# Substitutions in a minibinder modelled against RuvA

The starting design is an 84-residue minibinder that lays its β-sheet against RuvA, a subunit of the Holliday junction branch migration complex, from Calditrichota.

Target sequence: MIESVRGFLLKKVPTFCVVNCSGIGIGIFISLNTYQNLGEEGSEINLLTYLHVREDALLLYGFYEESEREMFRRLISISGIGPRLTMTILSGLSVMDLRKAITSEDVDVLTRIPGIGKKTAQRVILELKEKISLSAPLTYSAIPGLSPQEKDKVNQALQALVTLGYRQTDAKNVLERTLKKLGNQVSLEDLIKYALQEF

Starting design: GLKMKIMYLGGNPVYMVWDEDDDVYFAEVEELKDKFRVSLYTGDDDKYRGTKYVKKTDDEELNEKRIEKVAVELTKEYKKRKNQ

The predicted pose of the binder on its target:
């Protein structure tokens, strides 16, 4: 796993860049959206990455924001969708517009992306609509007054519980109960620990 | 019918080819000294599926048309093989 690459941007073109990391030029595939957010050649940049391993190659994909990398991971998990098609998707729509298209089941918007037909668009909607709707707005409205830092902590706890195999709706309910018992200042580790006891 | 679009994924010319059943293929084009090598990959698993060569000429438009034809031929031949 290569989490990120930091260095000086040697060159950029739409879909690809090279970053000099202490004398090593690292080639990174990028979306058009990430390309548009890179600085000028010669500037220092930090890209989030995903390493794709083939029998004959190591391919590094790069992202300006975590939301783009997370969408990439979700898309490549879908049968019939590989990393190259996914980069085409992320170049054709922003993450926000892609989320909107999925949650509203807008097949026509998705099929405008090269390489995406009706079957693939319907599969993307089917497999991701619930996951995106449940994860994007973790609503902390039942506990008003959470700071941005406290909201982020609860979001991290939710992701941890879902990774452990709990349903998102159950995990949300348990986290709300746990916060009411322990207070909003509880550590991330204690929030998860005590939430696990409440299932 | 097959749909096709040229892309520059990672700086190399790549032809994306897909059909009404949403099978996606990538035909990568490598320029050699006297010819182009066109290699087909399936878009779901990125596996190699075949290669054809196109003789290079001084006419860039002709070269592109021949490469496009070969990309379609590779795709159709693979689809025929997988349906056996």
């Amino acid at each position: 796993m290569i989490e990120s690459v930091r260095g000086f941007l040697l060159k950029k073109v739409p879909t690809f860049c090279v970053v000099n990391c202490s004398g090593i030029g690292i080639g990174i595939f990028i979306s058009l959206n990430t390309y548009q957010n890179l600085g000028e050649e010669g500037s220092e940049i930090n890209l989030l990455t995903y390493l794709h391993v083939r029998e004959d190659a190591l391919l590094l994909y790069g992202f300006y924001e975590e939301s783009e990398r997370e969408m990439f991971r979700r898309l490549i998990s879908i049968s019939g969708i590989g990393p190259r098609l996914t980069m085409t998707i992320l170049s054709g729509l922003s993450v926000m517009d892609l989320r909107k298209a999925i949650t509203s089941e807008d097949v026509d918007v998705l099929t405008r992306i090269p390489g995406i037909g009706k079957k693939t668009a319907q599969r993307v909607i089917l497999e991701l609509k619930e996951k995106i709707s449940l994860s994007a707005p973790l609503t902390y409205s039942a506990i008003p007054g959470l700071s941005p830092q406290e909201k982020d902590k609860v979001n991290q706890a939710l992701q941890a519980l879902v990774t452990l195999g709990y349903r998102q709706t159950d995990a949300k309910n348990v986290l709300e109960r746990t916060l009411k018992k322990l207070g909003n200042q509880v550590s991330l580790e204690d929030l998860i620990k005590y939430a696990l006891q409440e299932f | 019918g097959l749909k096709m679009k040229i892309m520059y994924l990672g700086g190399n010319p790549v032809y994306m080819v897909w059909d009404e059943d949403d099978d996606v293929y990538f035909a990568e084009v490598e320029e050699l000294k006297d010819k182009f090598r066109v290699s087909l990959y399936t878009g779901d698993d990125d596996k190699y599926r075949g290669t054809k060569y196109v003789k290079k000429t001084d006419d860039e438009e002709l070269n592109e048309k021949r490469i496009e034809k070969v990309a379609v031929e590779l795709t159709k031949e693979y689809k025929k093989r997988k349906n056996q």

Binder Lys5, Met16, Trp18 and Val24 cover a patch around target Pro114 and Gly115. Binder Phe26 rests on target Arg84 and Leu85, while binder Glu28 and Asp46 form salt bridges to that arginine. Backbone hydrogen bonds reach target Thr15 and Gly82. All structures and outcomes here come from computation, with no laboratory measurement.

## The sheet over target Pro114

The first variant, W18R, replaces a tryptophan lying against target Pro114 and Gly115. The predicted verdict is neutral, and the starting design stays. Binder Arg18 keeps only the Gly115 contact, and binder Asp46 shifts from target Arg54 toward Arg84. Arginine's long side chain may partly stand in for the ring.

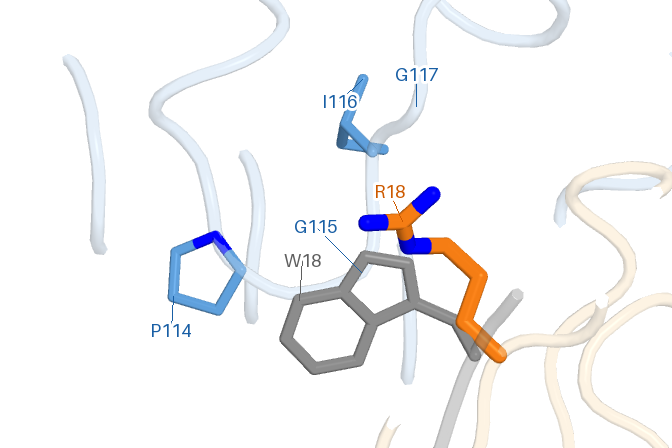
W18R near target Pro114, Gly115, Ile116 and Gly117, with the old side chain gray, the new one orange and target residues blue. Throughout, dashed lines are the polar contacts of just the one model drawn; only those that persist from model to model count as bonds in the text.

M16I and D44K replace a methionine touching target Thr88, Pro114 and Gly115 and a loop aspartate touching target Gly80. In the model, the pair appears to boost binding, and both are carried forward. Binder Ile16 touches only Pro114, while binder Lys44 adds a backbone hydrogen bond to target Gly82. Binder Met7, Gly11 and Tyr41 gain contacts with target Pro114, Thr15 and Arg84, respectively. Isoleucine may steady the strand, but neither substitution can be credited alone.

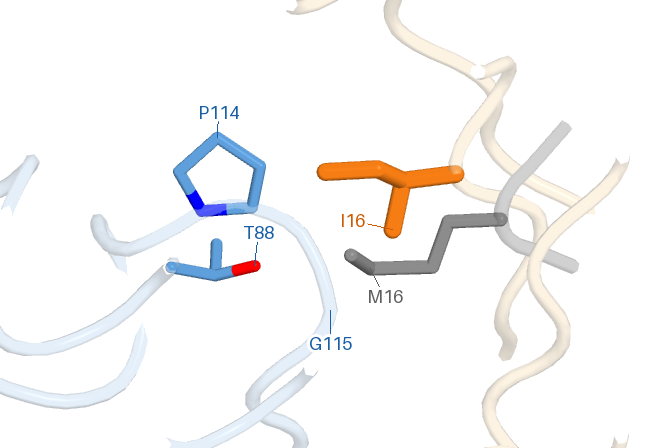
M16I near target Thr88, Pro114 and Gly115.

M7W and W18K alter two residues that rest on target Pro114. For this binder, they are predicted to hinder binding severely. The complex cannot be placed reliably, so no contacts are available to explain the loss.

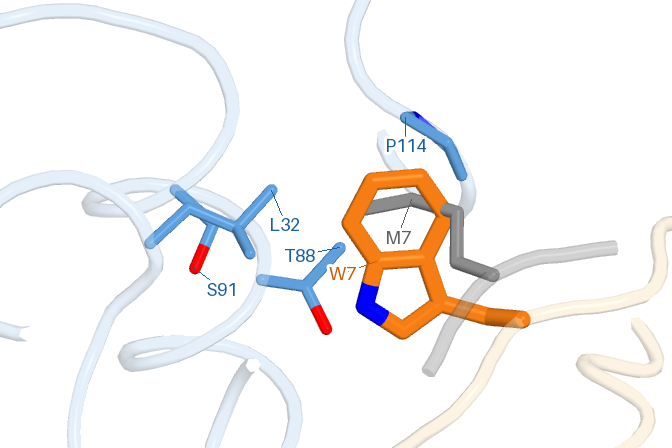
M7W near target Leu32, Thr88, Ser91 and Pro114.

K5Y and F26Q replace a lysine on target Pro114 and a phenylalanine on target Arg84 and Leu85. The computed verdict is a large loss. Again no dependable binding geometry emerges. Removing the ring from the target helix may matter, although the new tyrosine could also be responsible.

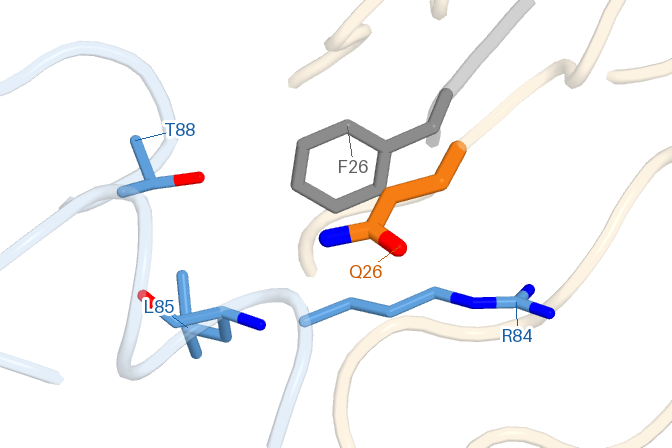
F26Q near target Arg84, Leu85 and Thr88.

## The wider sheet and target Thr15

V38I enlarges a fourth-strand residue with no lasting target contact. It appears neutral in the model and is not kept. The isoleucine likewise stays clear of the target, which probably explains the result.

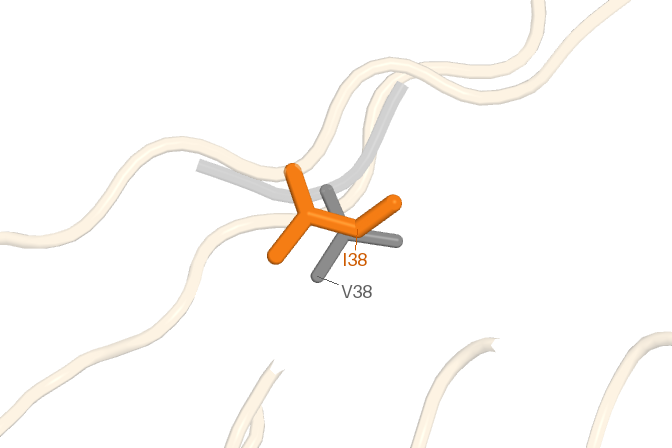
V38I, with no target residue close enough to draw.

G10N and I16F replace a loop glycine whose backbone bonds to target Thr15 and the isoleucine on target Pro114. Together they are expected to hinder binding. Binder Asn10 meets target Phe16 and Phe29, and the new ring reaches target Thr88 and Pro114. Despite further new contacts, the backbone bonds from binder Gly11 and Lys44 disappear, suggesting that added bulk shifts the binder.

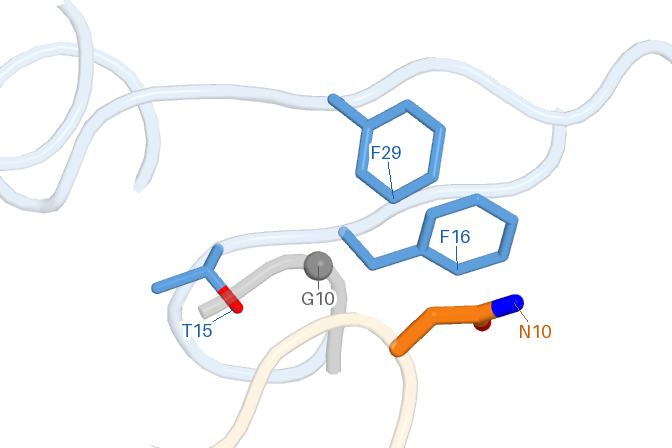
G10N near target Thr15, Phe16 and Phe29.

M7R and L9E put charges on the first strand, where methionine touches target Pro114 and the leucine backbone bonds to target Thr15. The predicted verdict is a loss. Binder Arg7 hydrogen-bonds to target Thr88 and binder Glu9 pairs with target Arg84, which loses binder Tyr41 and its salt bridge to binder Asp46. The new acid may merely compete with existing partners.

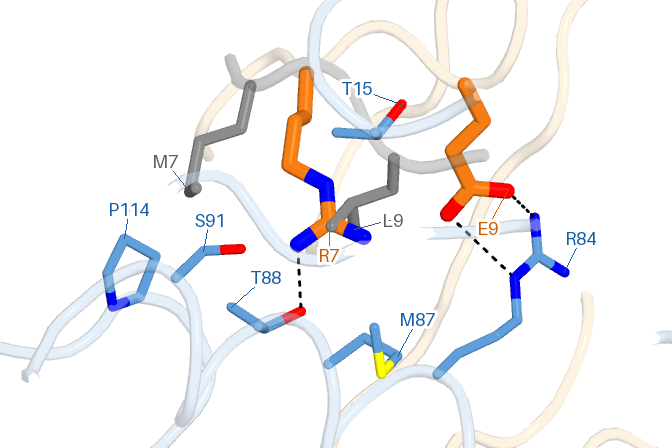
M7R and L9E near target Thr15, Arg84, Met87, Thr88, Ser91 and Pro114.

E20Y and F26Y change a glutamate grazing target Gly117 to Lys119 and the phenylalanine on target Arg84 and Leu85. As modelled, they appear to compromise binding. Binder Tyr20 and Tyr26 bond to the backbones of target Lys118 and Leu85, respectively, but contacts with target Thr15 and Arg84 are lost. Accommodating the new bonds may disturb the existing fit.

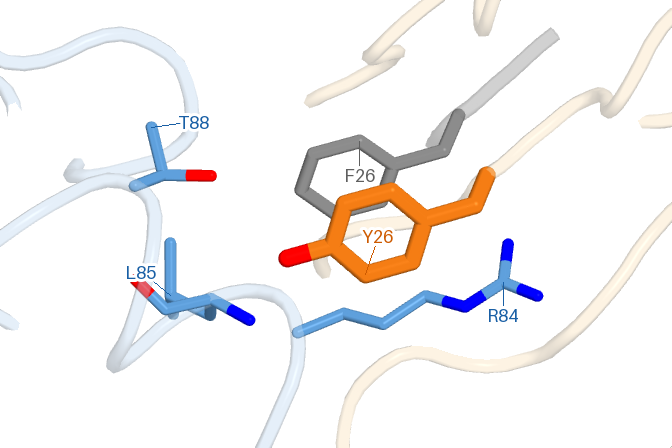
F26Y near target Arg84, Leu85 and Thr88.

M7Y and K44D replace the methionine on target Pro114 and the lysine at target Gly80 and Gly82. The pair is predicted to be binding-neutral and is not adopted. Binder Tyr7 touches target Thr15 and hydrogen-bonds to target Ser91. Binder Asp44 keeps both loop contacts, so the backbone bond apparently does not require lysine.

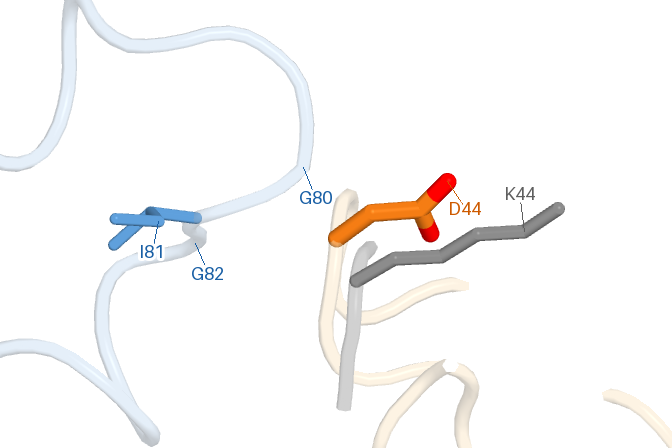
K44D near target Gly80, Ile81 and Gly82.

M7Q and I16Y make two residues on target Pro114 more polar. The computed verdict is a large loss. Binder Tyr16 retains Pro114 and hydrogen-bonds to target Thr88, but binder Gln7 hardly reaches either. Binder Tyr8 and Gly11 lose their bonds to target Thr15, suggesting a displaced sheet edge.

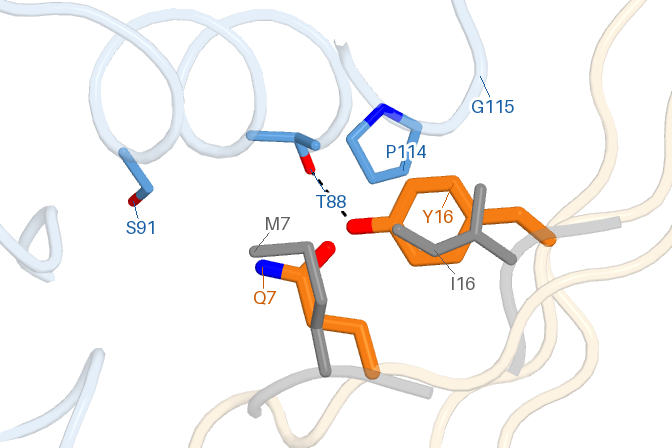
I16Y and M7Q near target Thr88, Ser91, Pro114 and Gly115.

I16L exchanges the isoleucine on target Pro114 for its isomer. In the prediction, it appears to compromise binding. Leucine still touches Pro114, yet binder Gly11 and Tyr41 lose their target contacts. Shape seems to matter here, perhaps because β-branching suits the strand.

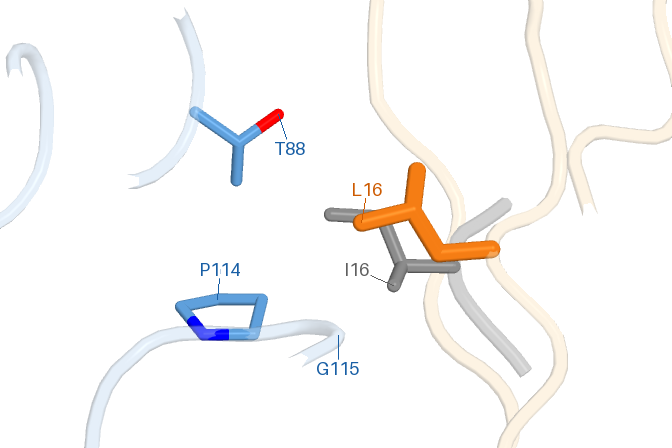
I16L near target Thr88, Pro114 and Gly115.

L9Q replaces the leucine whose backbone bonds to target Thr15. It is computed to be binding-neutral and is set aside. Glutamine only brushes target Thr15 and Arg84, and binder Gly11, Tyr41 and Lys44 each lose a contact. Those same losses therefore cannot fully explain the poorer variants above.

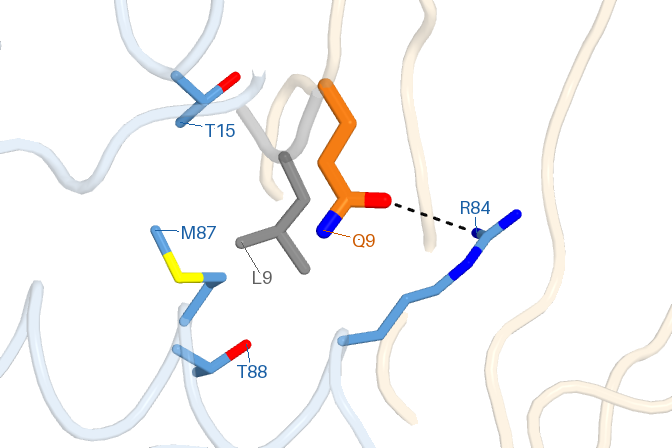
L9Q near target Thr15, Arg84, Met87 and Thr88.

## The periphery and the surroundings of target Arg84

K82R changes a binder helix residue that makes no persistent target contact. The predicted verdict is a gain, and it joins M16I and D44K in the best design so far. The arginine also stays off the target, so contacts do not explain the improvement.

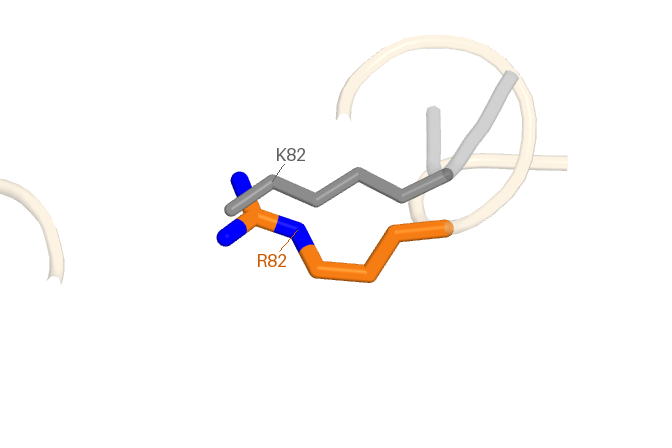
K82R, with no target residue close enough to draw.

V24T and D46E alter a valine on target Leu85 and Gly115 and an aspartate hydrogen-bonded to target Arg54 and Arg84. In the model, they appear to weaken binding. Binder Thr24 adds a bond to the Gly115 backbone, and binder Glu46 touches target Pro83 while still bonding to Arg84. Binder Lys44 loses its bond to target Gly82, possibly because the longer acid moves the loop.

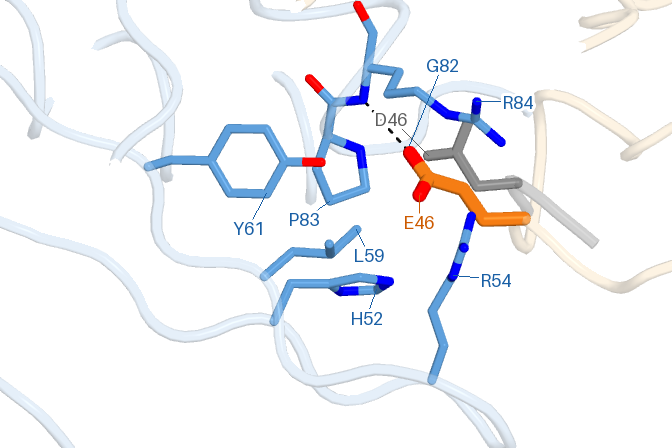
D46E near target Arg54, Gly82, Pro83 and Arg84, among others.

V24L and Y41R replace that same valine and the tyrosine on target Arg84. They are predicted to hinder binding severely. Leucine keeps the valine's contacts, whereas binder Arg41 pairs with target Asp56 but sits near target Arg54 and Arg84. Repulsion between like charges may explain why binder Gly43 and Lys44 both release target Gly82.

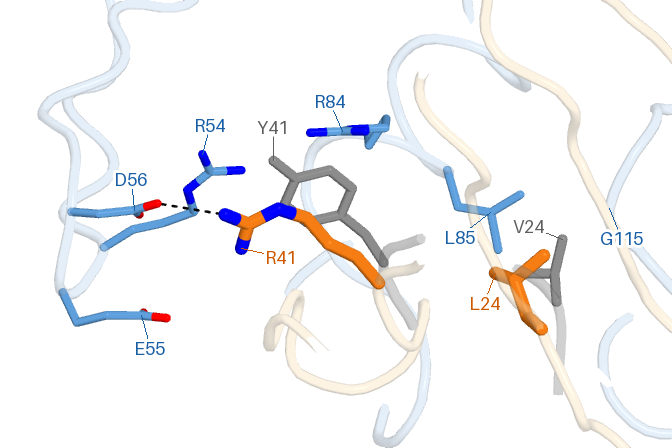
V24L and Y41R near target Arg54, Glu55, Asp56, Arg84, Leu85 and Gly115.

K5E and T42D replace the lysine on target Pro114 and a threonine without a stable target contact. The computed verdict is a gain, and both enter the best design so far. Binder Glu5 stays on Pro114, and binder Asp42 remains unengaged. Binder Leu9 gains target Met87, while binder Tyr8 loses target Thr15. Extra negative charge may suit this basic surface, although neither acid forms a salt bridge to it.

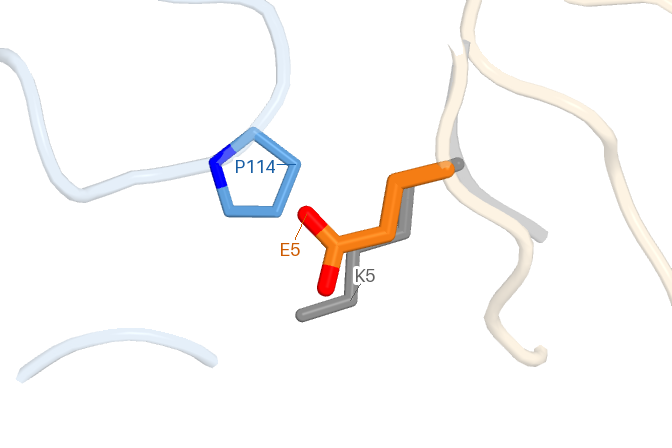
K5E near target Pro114.

W18I and K44M replace the tryptophan on target Pro114 and Gly115 and the lysine at target Gly80 and Gly82. As modelled, they appear to compromise binding greatly. Binder Ile18 keeps only Gly115, and binder Met44 only Gly80. Loosening two separate parts of the interface at once may account for the drop.

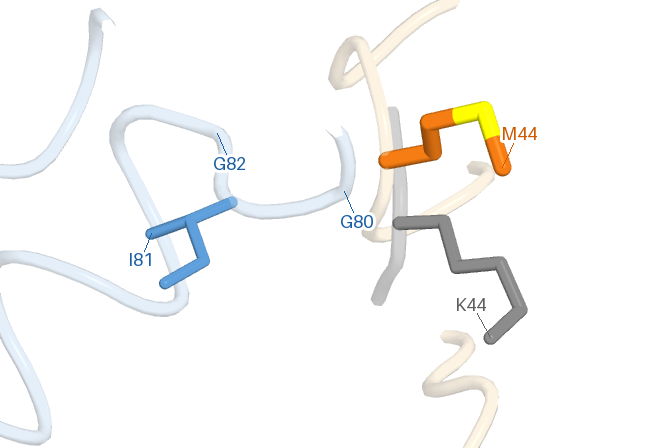
K44M near target Gly80, Ile81 and Gly82.

Y41D replaces the tyrosine lying against target Arg84. For this binder, it is expected to hinder binding severely. Binder Asp41 forms a salt bridge with that arginine, but binder Asp46 loses its own, and binder Leu9 leaves target Met87. The variant seems to give up ring packing only to exchange one ion pair for another.

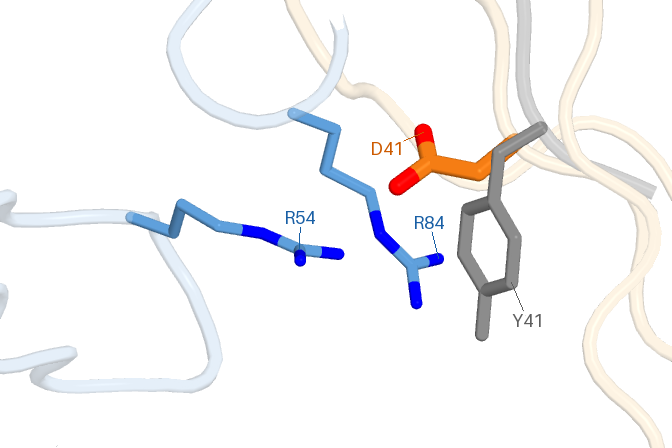
Y41D near target Arg54 and Arg84.

## The interface as a whole

The best design overall carries K5E, M16I, T42D, D44K and K82R. It is predicted to bind far better than the starting design, with a confidently modelled interface.

Final design: GLKMEIMYLGGNPVYIVWDEDDDVYFAEVEELKDKFRVSLYDGKDDKYRGTKYVKKTDDEELNEKRIEKVAVELTKEYKKRRNQ

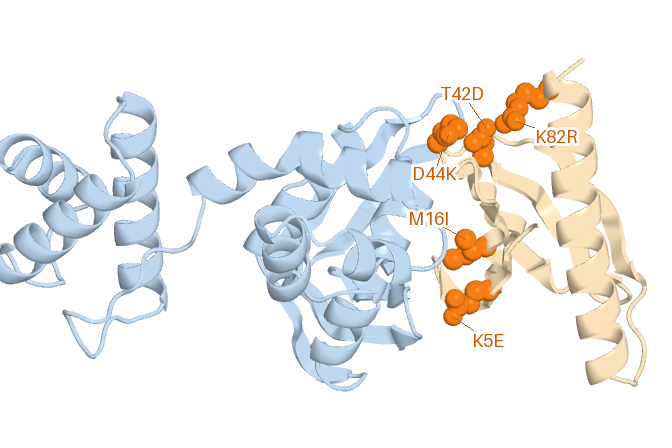
The final complex, with the target pale blue, the binder pale orange and side chains that differ from the start as orange spheres.

The predictions favor a largely nonpolar sheet face over target Pro114 and Gly115, supplied by binder Ile16, Trp18 and Val24. Position 16 prefers isoleucine to leucine, while position 18 tolerates arginine in the starting design. Nearby, binder Met7 and Leu9 cover target Thr88 and Met87.

Around target Arg84, they favor aromatic rings at binder positions 26 and 41, with acids at 28 and 46. Backbone bonds hold the edges, from binder Gly10 and Gly11 to target Thr15 and from binder Gly43 and Lys44 to target Gly82. Binder Asp22 bonds to the target backbone from Gly117 to Thr120. Acids at binder positions 5 and 42, tested only together, and arginine at 82 are also favored, without new contacts of their own.

The predictions argue against either charge at binder position 41 and, on the evidence of paired substitutions, against aromatic rings at 16 or added polarity at 26. A new hydrogen bond or salt bridge is not enough to improve predicted binding, and often comes at the expense of contacts already in place.